# Mutations in an antibody Fv modelled against an ArsR-type helix-turn-helix protein

The antibody Fv covered two patches of an HTH arsR-type domain-containing protein from Pseudomonadota: a polar turn and helix start near the N-terminus, and a helix-loop-helix stretch in mid-chain. All structures and binding effects were computed, and none was measured.

Target: MSTANVDQALLKQLQALSNANRLQIMAWILQPREHFEAQIDGDLVDDGVCVGRIVDKIGLSQPTVTAHMKVLADAGLVTSKKIKNWVFYKPVRAELQRFRALINTLPIDQADAN

Starting design: VH: DVQLQESGPSLVKPSQTLSLTCSVTGDSIIDEFWSWIRKFPGNRLEYMGYVGDFPLDFYNPSLKSRISITRDTSKNQYYLDLNSVTTEDTATYYCANDKGDYWGQGTLVTVSA VL: DIVLTQSPATLSVTPGNSVSLSCRASQSISRNLHWYQQKSHESPRLLIKYASKLESGIPSRFRGRGRGTRFRLSINSVETEDFGMYFCQQGYQNPLTFGGGTKLEIK

Structure prediction before any mutation:
Amino acid sequence: MSTANVDQALLKQLQALSNANRLQIMAWILQPREHFEAQIDGDLVDDGVCVGRIVDKIGLSQPTVTAHMKVLADAGLVTSKKIKNWVFYKPVRAELQRFRALINTLPIDQADAN
Amino acid sequence: DVQLQESGPSLVKPSQTLSLTCSVTGDSIIDEFWSWIRKFPGNRLEYMGYVGDFPLDFYNPSLKSRISITRDTSKNQYYLDLNSVTTEDTATYYCANDKGDYWGQGTLVTVSA
Amino acid sequence: DIVLTQSPATLSVTPGNSVSLSCRASQSISRNLHWYQQKSHESPRLLIKYASKLESGIPSRFRGRGRGTRFRLSINSVETEDFGMYFCQQGYQNPLTFGGGTKLEIK
């Protein structure tokens, strides 16, 4: 098999996660009740985490957080929803499960493969 | 103990390109957004733009496409290029991170014939 | 662009007295307002993020408050090291913008 078998969706997701801030944001929004206080407009799990909560926690400017979230969204790892005037972000758990499964196809247990 | 240090010319002639380097020590630039800010005579501060990873950059529209901010992660440096300068571009130029907790000392650039 | 208007432009104070500096935004920026101090011949120093979060190493006599369009920086019992320029900066929307500054000087 040639190196042309690289899954392009996997590659895009690796590129999206190859940044400490984006990885940190993903870790937080995957367990939003552990990292964020309850929200008035929108449920942390059902609706997602408000962009303002992410900005406050990570310490970056709001345009910088929005740029990071767009990279994650373009890779299919998050979705957004608008409630009133606020944007909320959810992880796409099915895509993260698929990402993990694809990583598990690496033959790391075959030390003596010829 | 992250430190930022601006370097480049202190005098530039009108119509030339102003080129500055920010050297970062104590941490890698790869994960953060890195900005240029300038302070004009009279204490007015202007946010010029930033560079991030991938194609994540921003340039202040007031600079009308004269600006380019780039980075070289192997040298742990990022750069400002400002084309077609005039005397109105005379300012102290600072590099800083997006969080705003690390700034260089600033470098005065004078644009004069 | 979001305009930040600082007042007063200059504030004269005797050390030991308390002061308050204002920053007004041309539109709501929620709590996305930061305060910097800049002394002569130094770089800006971040004091407060997100209206009220004191940065590590900043004395507790500095206090920020506000939300929406109106923000204040208070300094309780001004010390001689506090004299210099104070800038507010919004982090809500590109381009990021700074206020015109307030000069804090000895009376």

Numbering is sequential along each chain rather than by an antibody scheme. Binder residues are marked VH or VL, and unmarked residues belong to the target. Each trial was built on and compared with the parent, the best design up to that point.

## VH phenylalanine 33 to tyrosine and lysine 99 to arginine; VL glycine 91 and tyrosine 92 to asparagine

Predicted affinity for this variant fell sharply, and no reliable complex emerged. In the parent, VH Phe33 lay against Thr64, Ala67 and His68, and VH Lys99 against Leu60. VL Gly91 made a backbone hydrogen bond with Gln62, on which VL Tyr92 rested. The loss could not be traced to one mutation, and the parent was retained.

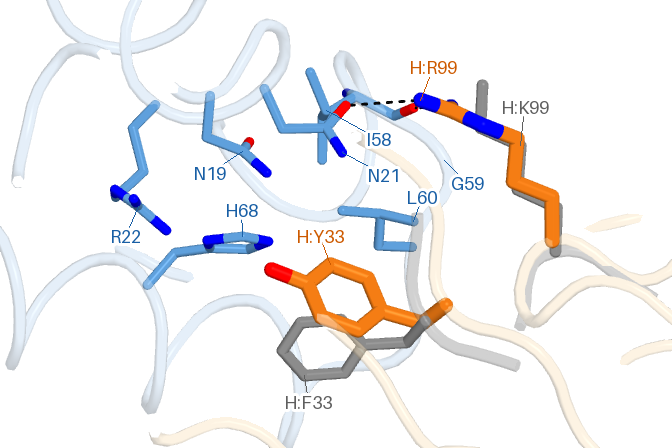
VH phenylalanine 33 to tyrosine and lysine 99 to arginine near Asn21, Leu60 and His68, with old side chains gray, new ones orange and target residues blue. These views use one predicted model apiece and draw its polar contacts as dashes; some don't hold up in repeat predictions, and the text doesn't count them.

## VH phenylalanine 54 to leucine and leucine 56 to methionine

These mutations stabilized the modelled complex. VH Leu54 packed against Val71, whereas the phenylalanine had made no consistent contact. VH Met56 gave up the leucine's steady hold on Ala67 and Val71. Elsewhere, VL Lys49 gained packing on Gly59, and VH Asp31 lost a hydrogen bond to the Ala20 backbone. The branched leucine may have fitted Val71 better than a flat ring, although the two mutations were not separated. This variant became the parent.

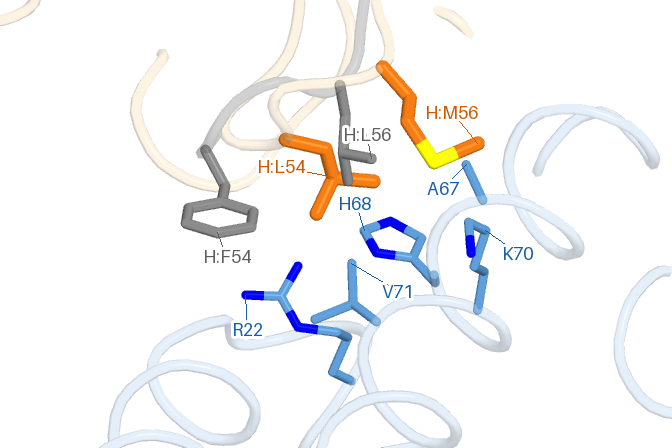
VH phenylalanine 54 to leucine and leucine 56 to methionine near Ala67, His68 and Val71.

## VH lysine 99 to tyrosine; VL asparagine 94 to leucine

With this pair, predicted binding worsened. VH Tyr99 lay on Gly59 instead of Leu60, while VL Leu94 touched Pro63 as the asparagine had. Losing the flexible, positively charged side chain was a plausible cause, but was not tested alone. Neither mutation was kept.

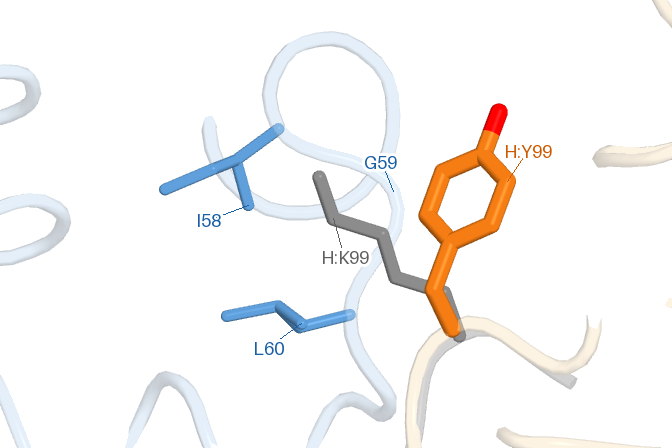
VH lysine 99 to tyrosine beside Ile58, Gly59 and Leu60.

## VH leucine 54 to phenylalanine; VL glycine 91 to asparagine

Computed affinity for this variant went down. VL Asn91 kept the backbone bond with Gln62 and added packing on Ser61. VL Asn32 gained a hydrogen bond to Gln62, and VH Asp31 recovered its bond to Ala20. However, VH Phe54 lost Val71, and VL Lys49 lost Gly59. These losses apparently outweighed the gains, and the parent stood.

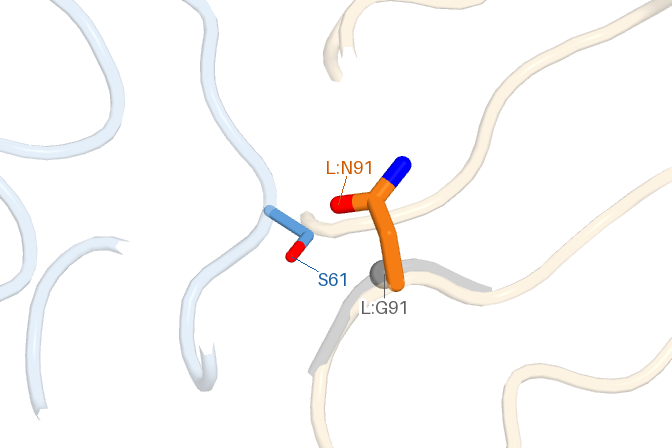
VL glycine 91 to asparagine beside Ser61.

## VH aspartate 98 to tyrosine and lysine 99 to serine

The pair strongly destabilized the predicted complex, leaving no dependable pose. VH Asp98 had hydrogen-bonded to Thr64 and to both the side chain and backbone of Ser61, and it had shared Leu60 with VH Lys99. A small carboxylate suits such clustered hydrogen-bond donors at the start of a helix, and a bulky tyrosine probably could not replace it. Both mutations were discarded.

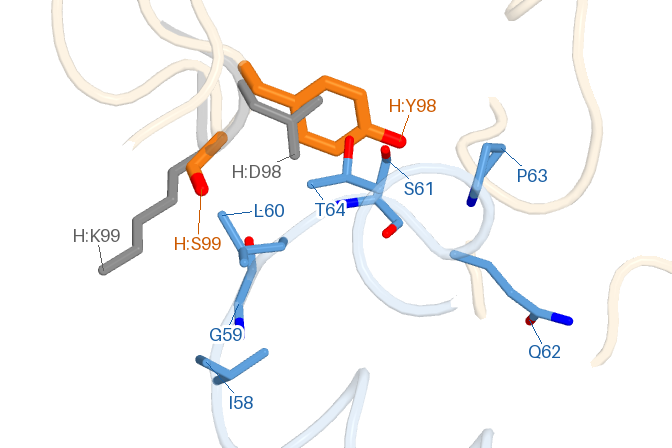
VH aspartate 98 to tyrosine and lysine 99 to serine, overlaid on the parent's pose near Leu60, Ser61 and Thr64.

## VH aspartates 53 and 98 to serine

Here, modelled binding worsened greatly, again without a credible pose. VH Asp53 had formed a salt bridge with Arg22 and a hydrogen bond to Asn19, while VH Asp98 had held Ser61 and Thr64. Serine is shorter and uncharged, so the pair probably weakened anchors on both patches at once. The parent was unchanged.

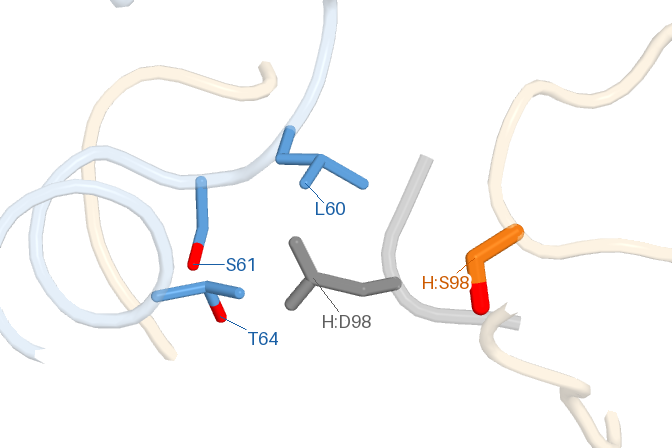
VH aspartate 98 to serine near Leu60, Ser61 and Thr64.

## VH lysine 99 to arginine; VL glycine 91 to isoleucine

Predicted affinity for this variant went up. VH Arg99 kept the Leu60 packing and added hydrogen bonds to Asn21 and the Ile58 backbone, its guanidinium group bridging the two patches. VL Ile91 packed on Ser61 and retained the backbone bond with Gln62. VL Asn32 bonded to Gln62 and VH Asp31 to Ala20, although VH Asp98 lost its packing and VL Lys49 its bond to Gly59.

VL Asn91 had earlier made the same contacts as the isoleucine, so the arginine's bridge was an attractive, though unproven, explanation. Both mutations were carried forward.

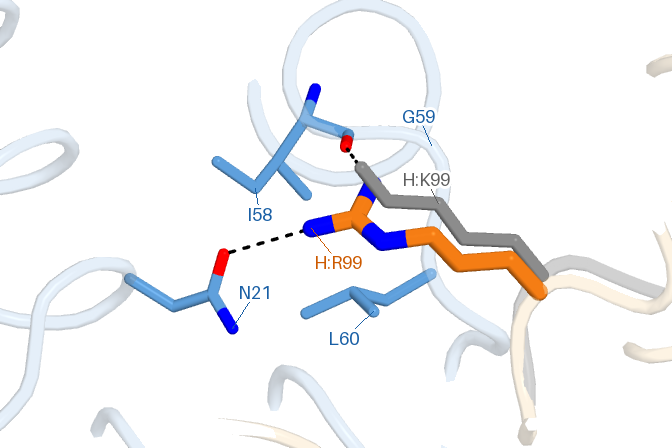
VH lysine 99 to arginine among Asn21, Ile58 and Leu60.

## VH aspartate 31 to valine and phenylalanine 33 to tyrosine

These mutations markedly destabilized the computed complex. VH Val31 kept a backbone bond to Asn19 and packing on Ala20, but lost the hydrogen bonds to Ala20 and Asn21. VH Glu32 also released Asn21. VH Tyr33 touched only His68, suggesting that its hydroxyl was poorly accommodated near Thr64 and Ala67. The variant was dropped.

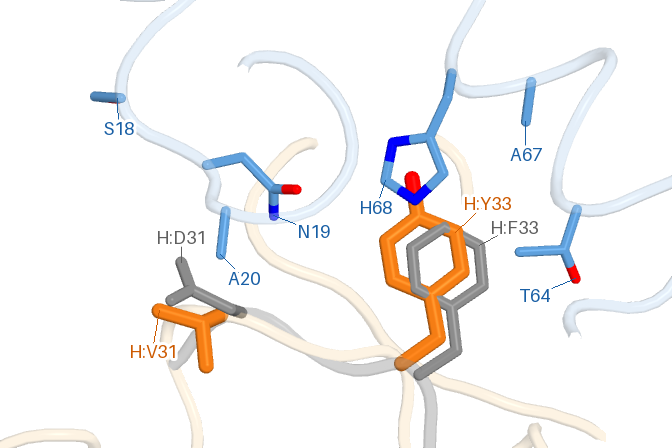
VH aspartate 31 to valine and phenylalanine 33 to tyrosine near Asn19, Ala20, Thr64, Ala67 and His68.

## VL serine 30 to aspartate and tyrosine 92 to phenylalanine

With these two mutations, predicted binding held about level. VL Asp30 reached Trp86, where the serine had made no regular contact. VL Phe92 rested on Gln62 as the tyrosine had, suggesting that the hydroxyl was dispensable. The parent was retained.

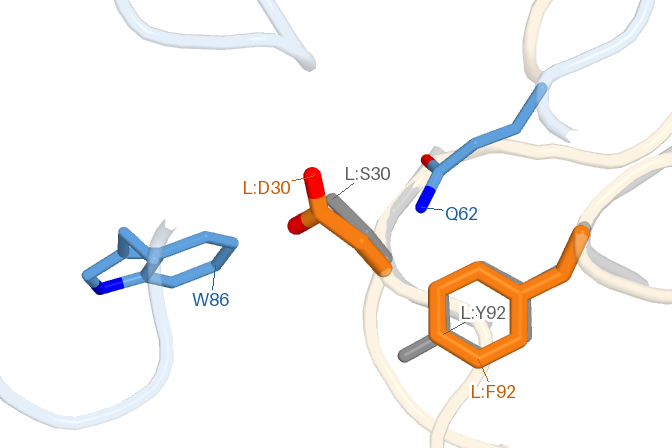
VL serine 30 to aspartate and tyrosine 92 to phenylalanine near Trp86 and Gln62.

## VH aspartate 31 to glutamine, phenylalanine 33 to tyrosine and aspartate 98 to leucine; VL leucine 96 to phenylalanine

Modelled affinity for this variant dropped steeply, and its placement on the target was uncertain. The mutations removed the carboxylates facing Ala20 and Thr64. They also enlarged VH Phe33 and VL Leu96, the latter having packed on Ser61 and Pro63. Lost hydrogen bonds and crowding could both have contributed. None was kept.

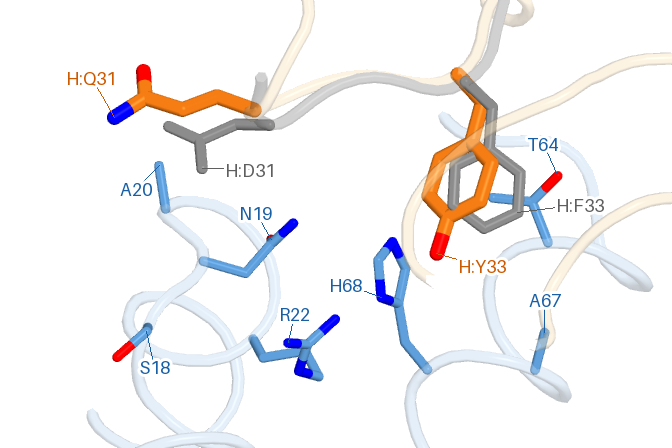
VH aspartate 31 to glutamine and phenylalanine 33 to tyrosine, overlaid on the parent's pose near Asn19, Ala20, Ala67 and His68.

## VH aspartate 31 to glutamate and arginine 99 to leucine; VL asparagine 32 to glutamate and tyrosine 50 to glutamine

This set severely destabilized the predicted complex, and no trustworthy pose was found. Leucine could not reproduce the hydrogen bonds of VH Arg99, and glutamine lacked the ring that VL Tyr50 had laid over Val55, Asp56 and Gly59. The glutamates lengthened side chains that already reached Ala20 and Gln62. Individual effects were unresolved, and the parent stood.

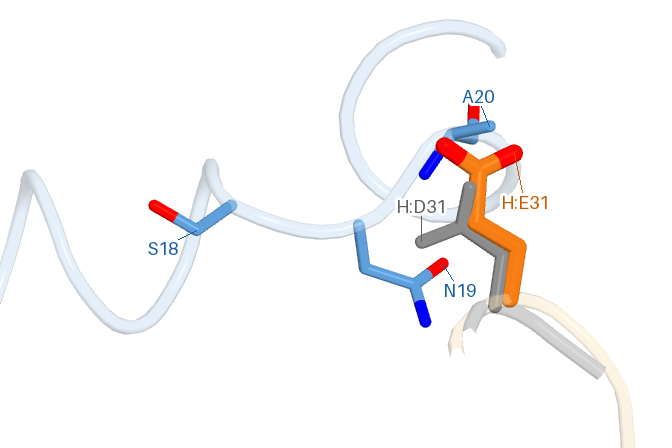
VH aspartate 31 to glutamate, overlaid on the parent's pose beside Ser18, Asn19 and Ala20.

## VH isoleucine 30 to arginine and proline 55 to glutamate; VL tyrosine 92 to phenylalanine and glutamine 93 to lysine

For this combination, computed binding improved. VH Ile30 had only grazed Asn19, whereas the longer, polar arginine hydrogen-bonded to the side chain and backbone of Ser18. VH Asp98 regained packing on Thr64. VH position 55 still made no steady contact, VL Phe92 stayed on Gln62, and VL position 93 still just brushed Pro63. The Ser18 bonds were therefore the likeliest source of the gain. All four mutations entered the new parent.

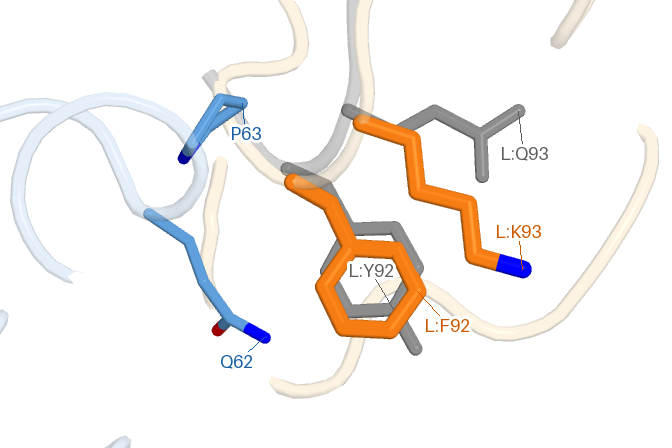
VL tyrosine 92 to phenylalanine and glutamine 93 to lysine near Gln62 and Pro63.

## VL tyrosine 50 to phenylalanine and isoleucine 91 to leucine

Predicted affinity for this variant stayed about the same. VL Leu91 reproduced the isoleucine's contacts. VL Phe50 still covered Val55 and Gly59, but lost the packing on Asp56 and the hydrogen bonds to the backbones of Val55, Gly59 and Leu60. The ring thus appeared to matter more than its hydroxyl. The pair was not adopted.

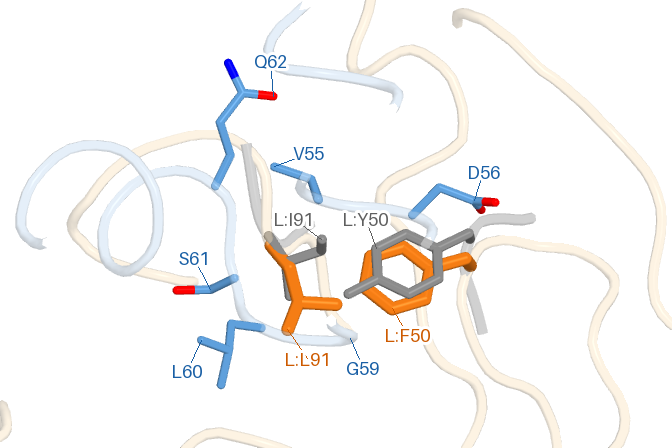
VL tyrosine 50 to phenylalanine and isoleucine 91 to leucine near Val55, Gly59, Ser61 and Gln62.

## VH glutamate 32 to isoleucine, phenylalanine 33 to leucine and aspartate 53 to glutamate; VL phenylalanine 92 to leucine

These mutations greatly destabilized the modelled complex. VH Glu53 preserved the bonds to Asn19 and Arg22, but VH Ile32 lost Asn21. VH Leu33 reached only Thr64, and VL Leu92 scarcely met Gln62 or Pro63. VH Asp31 and VH Asp98 also lost hydrogen bonds, while VH Met56 gained His68. Leucine seemed too small to replace the rings, though neither swap was isolated. The variant was discarded.

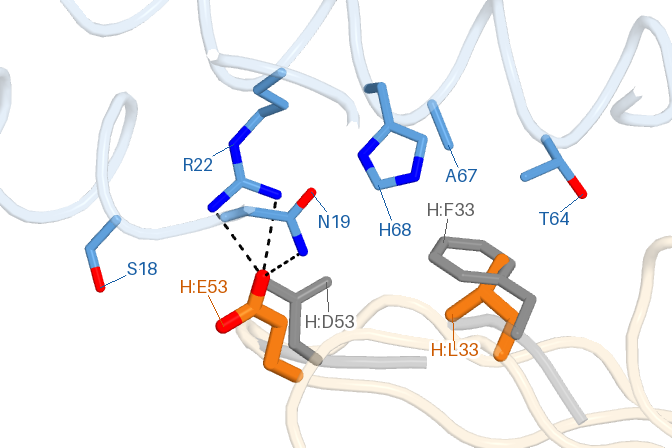
VH aspartate 53 to glutamate and phenylalanine 33 to leucine near Asn19, Arg22, Thr64 and His68.

## VH arginine 30 to isoleucine, leucine 54 to phenylalanine and arginine 99 to lysine; VL phenylalanine 92 to tyrosine

With these reversions, predicted binding worsened. The arginines' hydrogen bonds to Ser18, Asn21 and Ile58 disappeared, as did the bond from VL Asn32 to Gln62. VL Tyr92 remained on Gln62. VH Phe54 added Ala16 and Arg22 to the leucine's contacts with Gln15 and Val71, but this broader packing apparently did not offset the polar losses. The parent was retained.

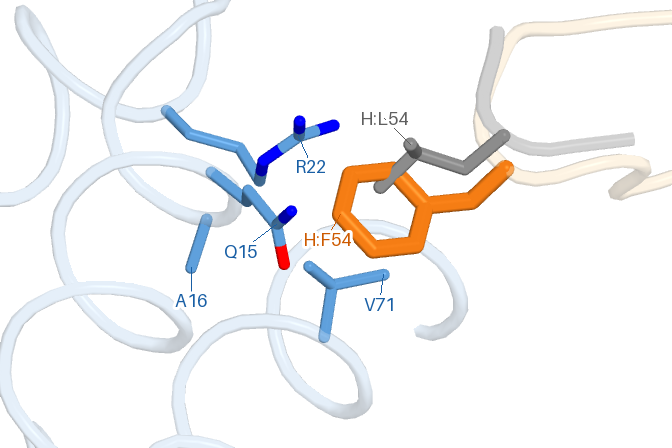
VH leucine 54 to phenylalanine among Gln15, Ala16, Arg22 and Val71.

## VH glutamate 32 to threonine, phenylalanine 33 to glutamine and aspartate 98 to serine; VL asparagine 32 to phenylalanine

Computed affinity for this variant fell far below the parent's. VH Thr32 no longer bonded to Asn21, and VH Ser98 held neither Ser61 nor Thr64, probably because both were too short. VH Gln33 traded the ring's packing for a hydrogen bond to His68. VL Phe32 packed on Val55 and Gln62 instead of bonding to Gln62. VH Asp31 lost part of its grip, and VH Leu54 left Val71. None was kept.

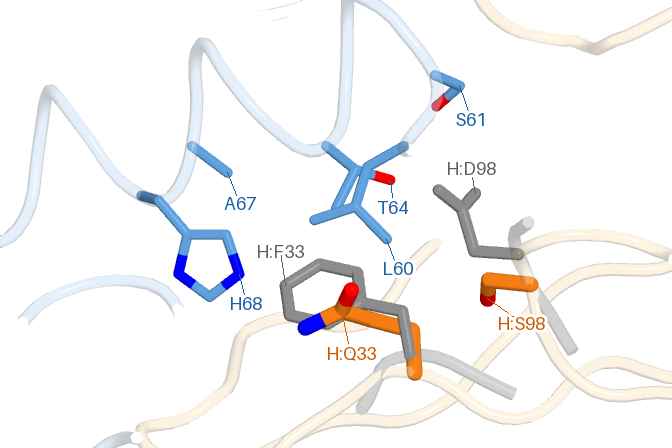
VH phenylalanine 33 to glutamine and aspartate 98 to serine near Ser61, Thr64 and His68.

## The final design and the target's preferences

The best design came from the trial that introduced VH Arg30. It differed from the start at VH Arg30, Leu54, Glu55, Met56 and Arg99 and at VL Ile91, Phe92 and Lys93. Its predicted binding was far better than that of the starting design, and its interface was modelled with confidence.

Final design: VH: DVQLQESGPSLVKPSQTLSLTCSVTGDSIRDEFWSWIRKFPGNRLEYMGYVGDLEMDFYNPSLKSRISITRDTSKNQYYLDLNSVTTEDTATYYCANDRGDYWGQGTLVTVSA VL: DIVLTQSPATLSVTPGNSVSLSCRASQSISRNLHWYQQKSHESPRLLIKYASKLESGIPSRFRGRGRGTRFRLSINSVETEDFGMYFCQQIFKNPLTFGGGTKLEIK

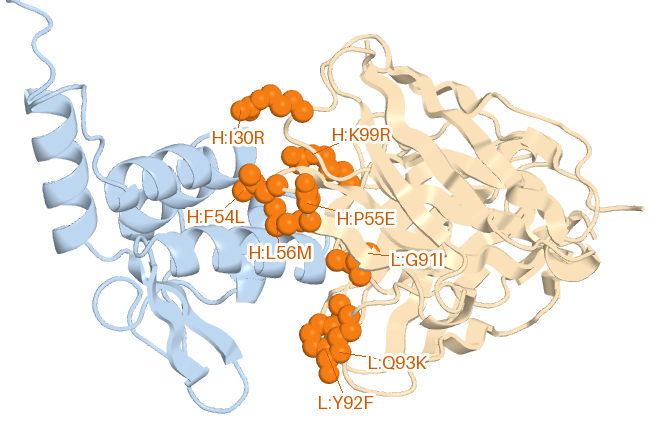
The final complex, with the target pale blue, the binder pale orange and side chains that differ from the start as orange spheres.

On the N-terminal patch, the predictions favored polar side chains: VH Arg30 at Ser18, VH Asp31 along Asn19 to Asn21, VH Glu32 at Asn21 and a carboxylate at VH 53 facing Arg22. VH Arg99 linked Asn21 to the Ile58 backbone, and VH Asp98 anchored Ser61 and Thr64.

On the mid-chain patch, they favored VH Phe33 over Thr64, Ala67 and His68, with VH Leu54 and VH Met56 around Val71. Aromatic rings suited VL 50 and VL 92, with or without a hydroxyl, and isoleucine or leucine suited VL 91 beside Ser61. VL Lys53 paired with Asp56, and VL Asn32 with Gln62.

The predictions chiefly disfavored replacing VH Asp31, Glu32, Phe33 or Asp98, or removing the charge at VH 53 or VH 99. Because every trial combined mutations, these preferences remained inferences.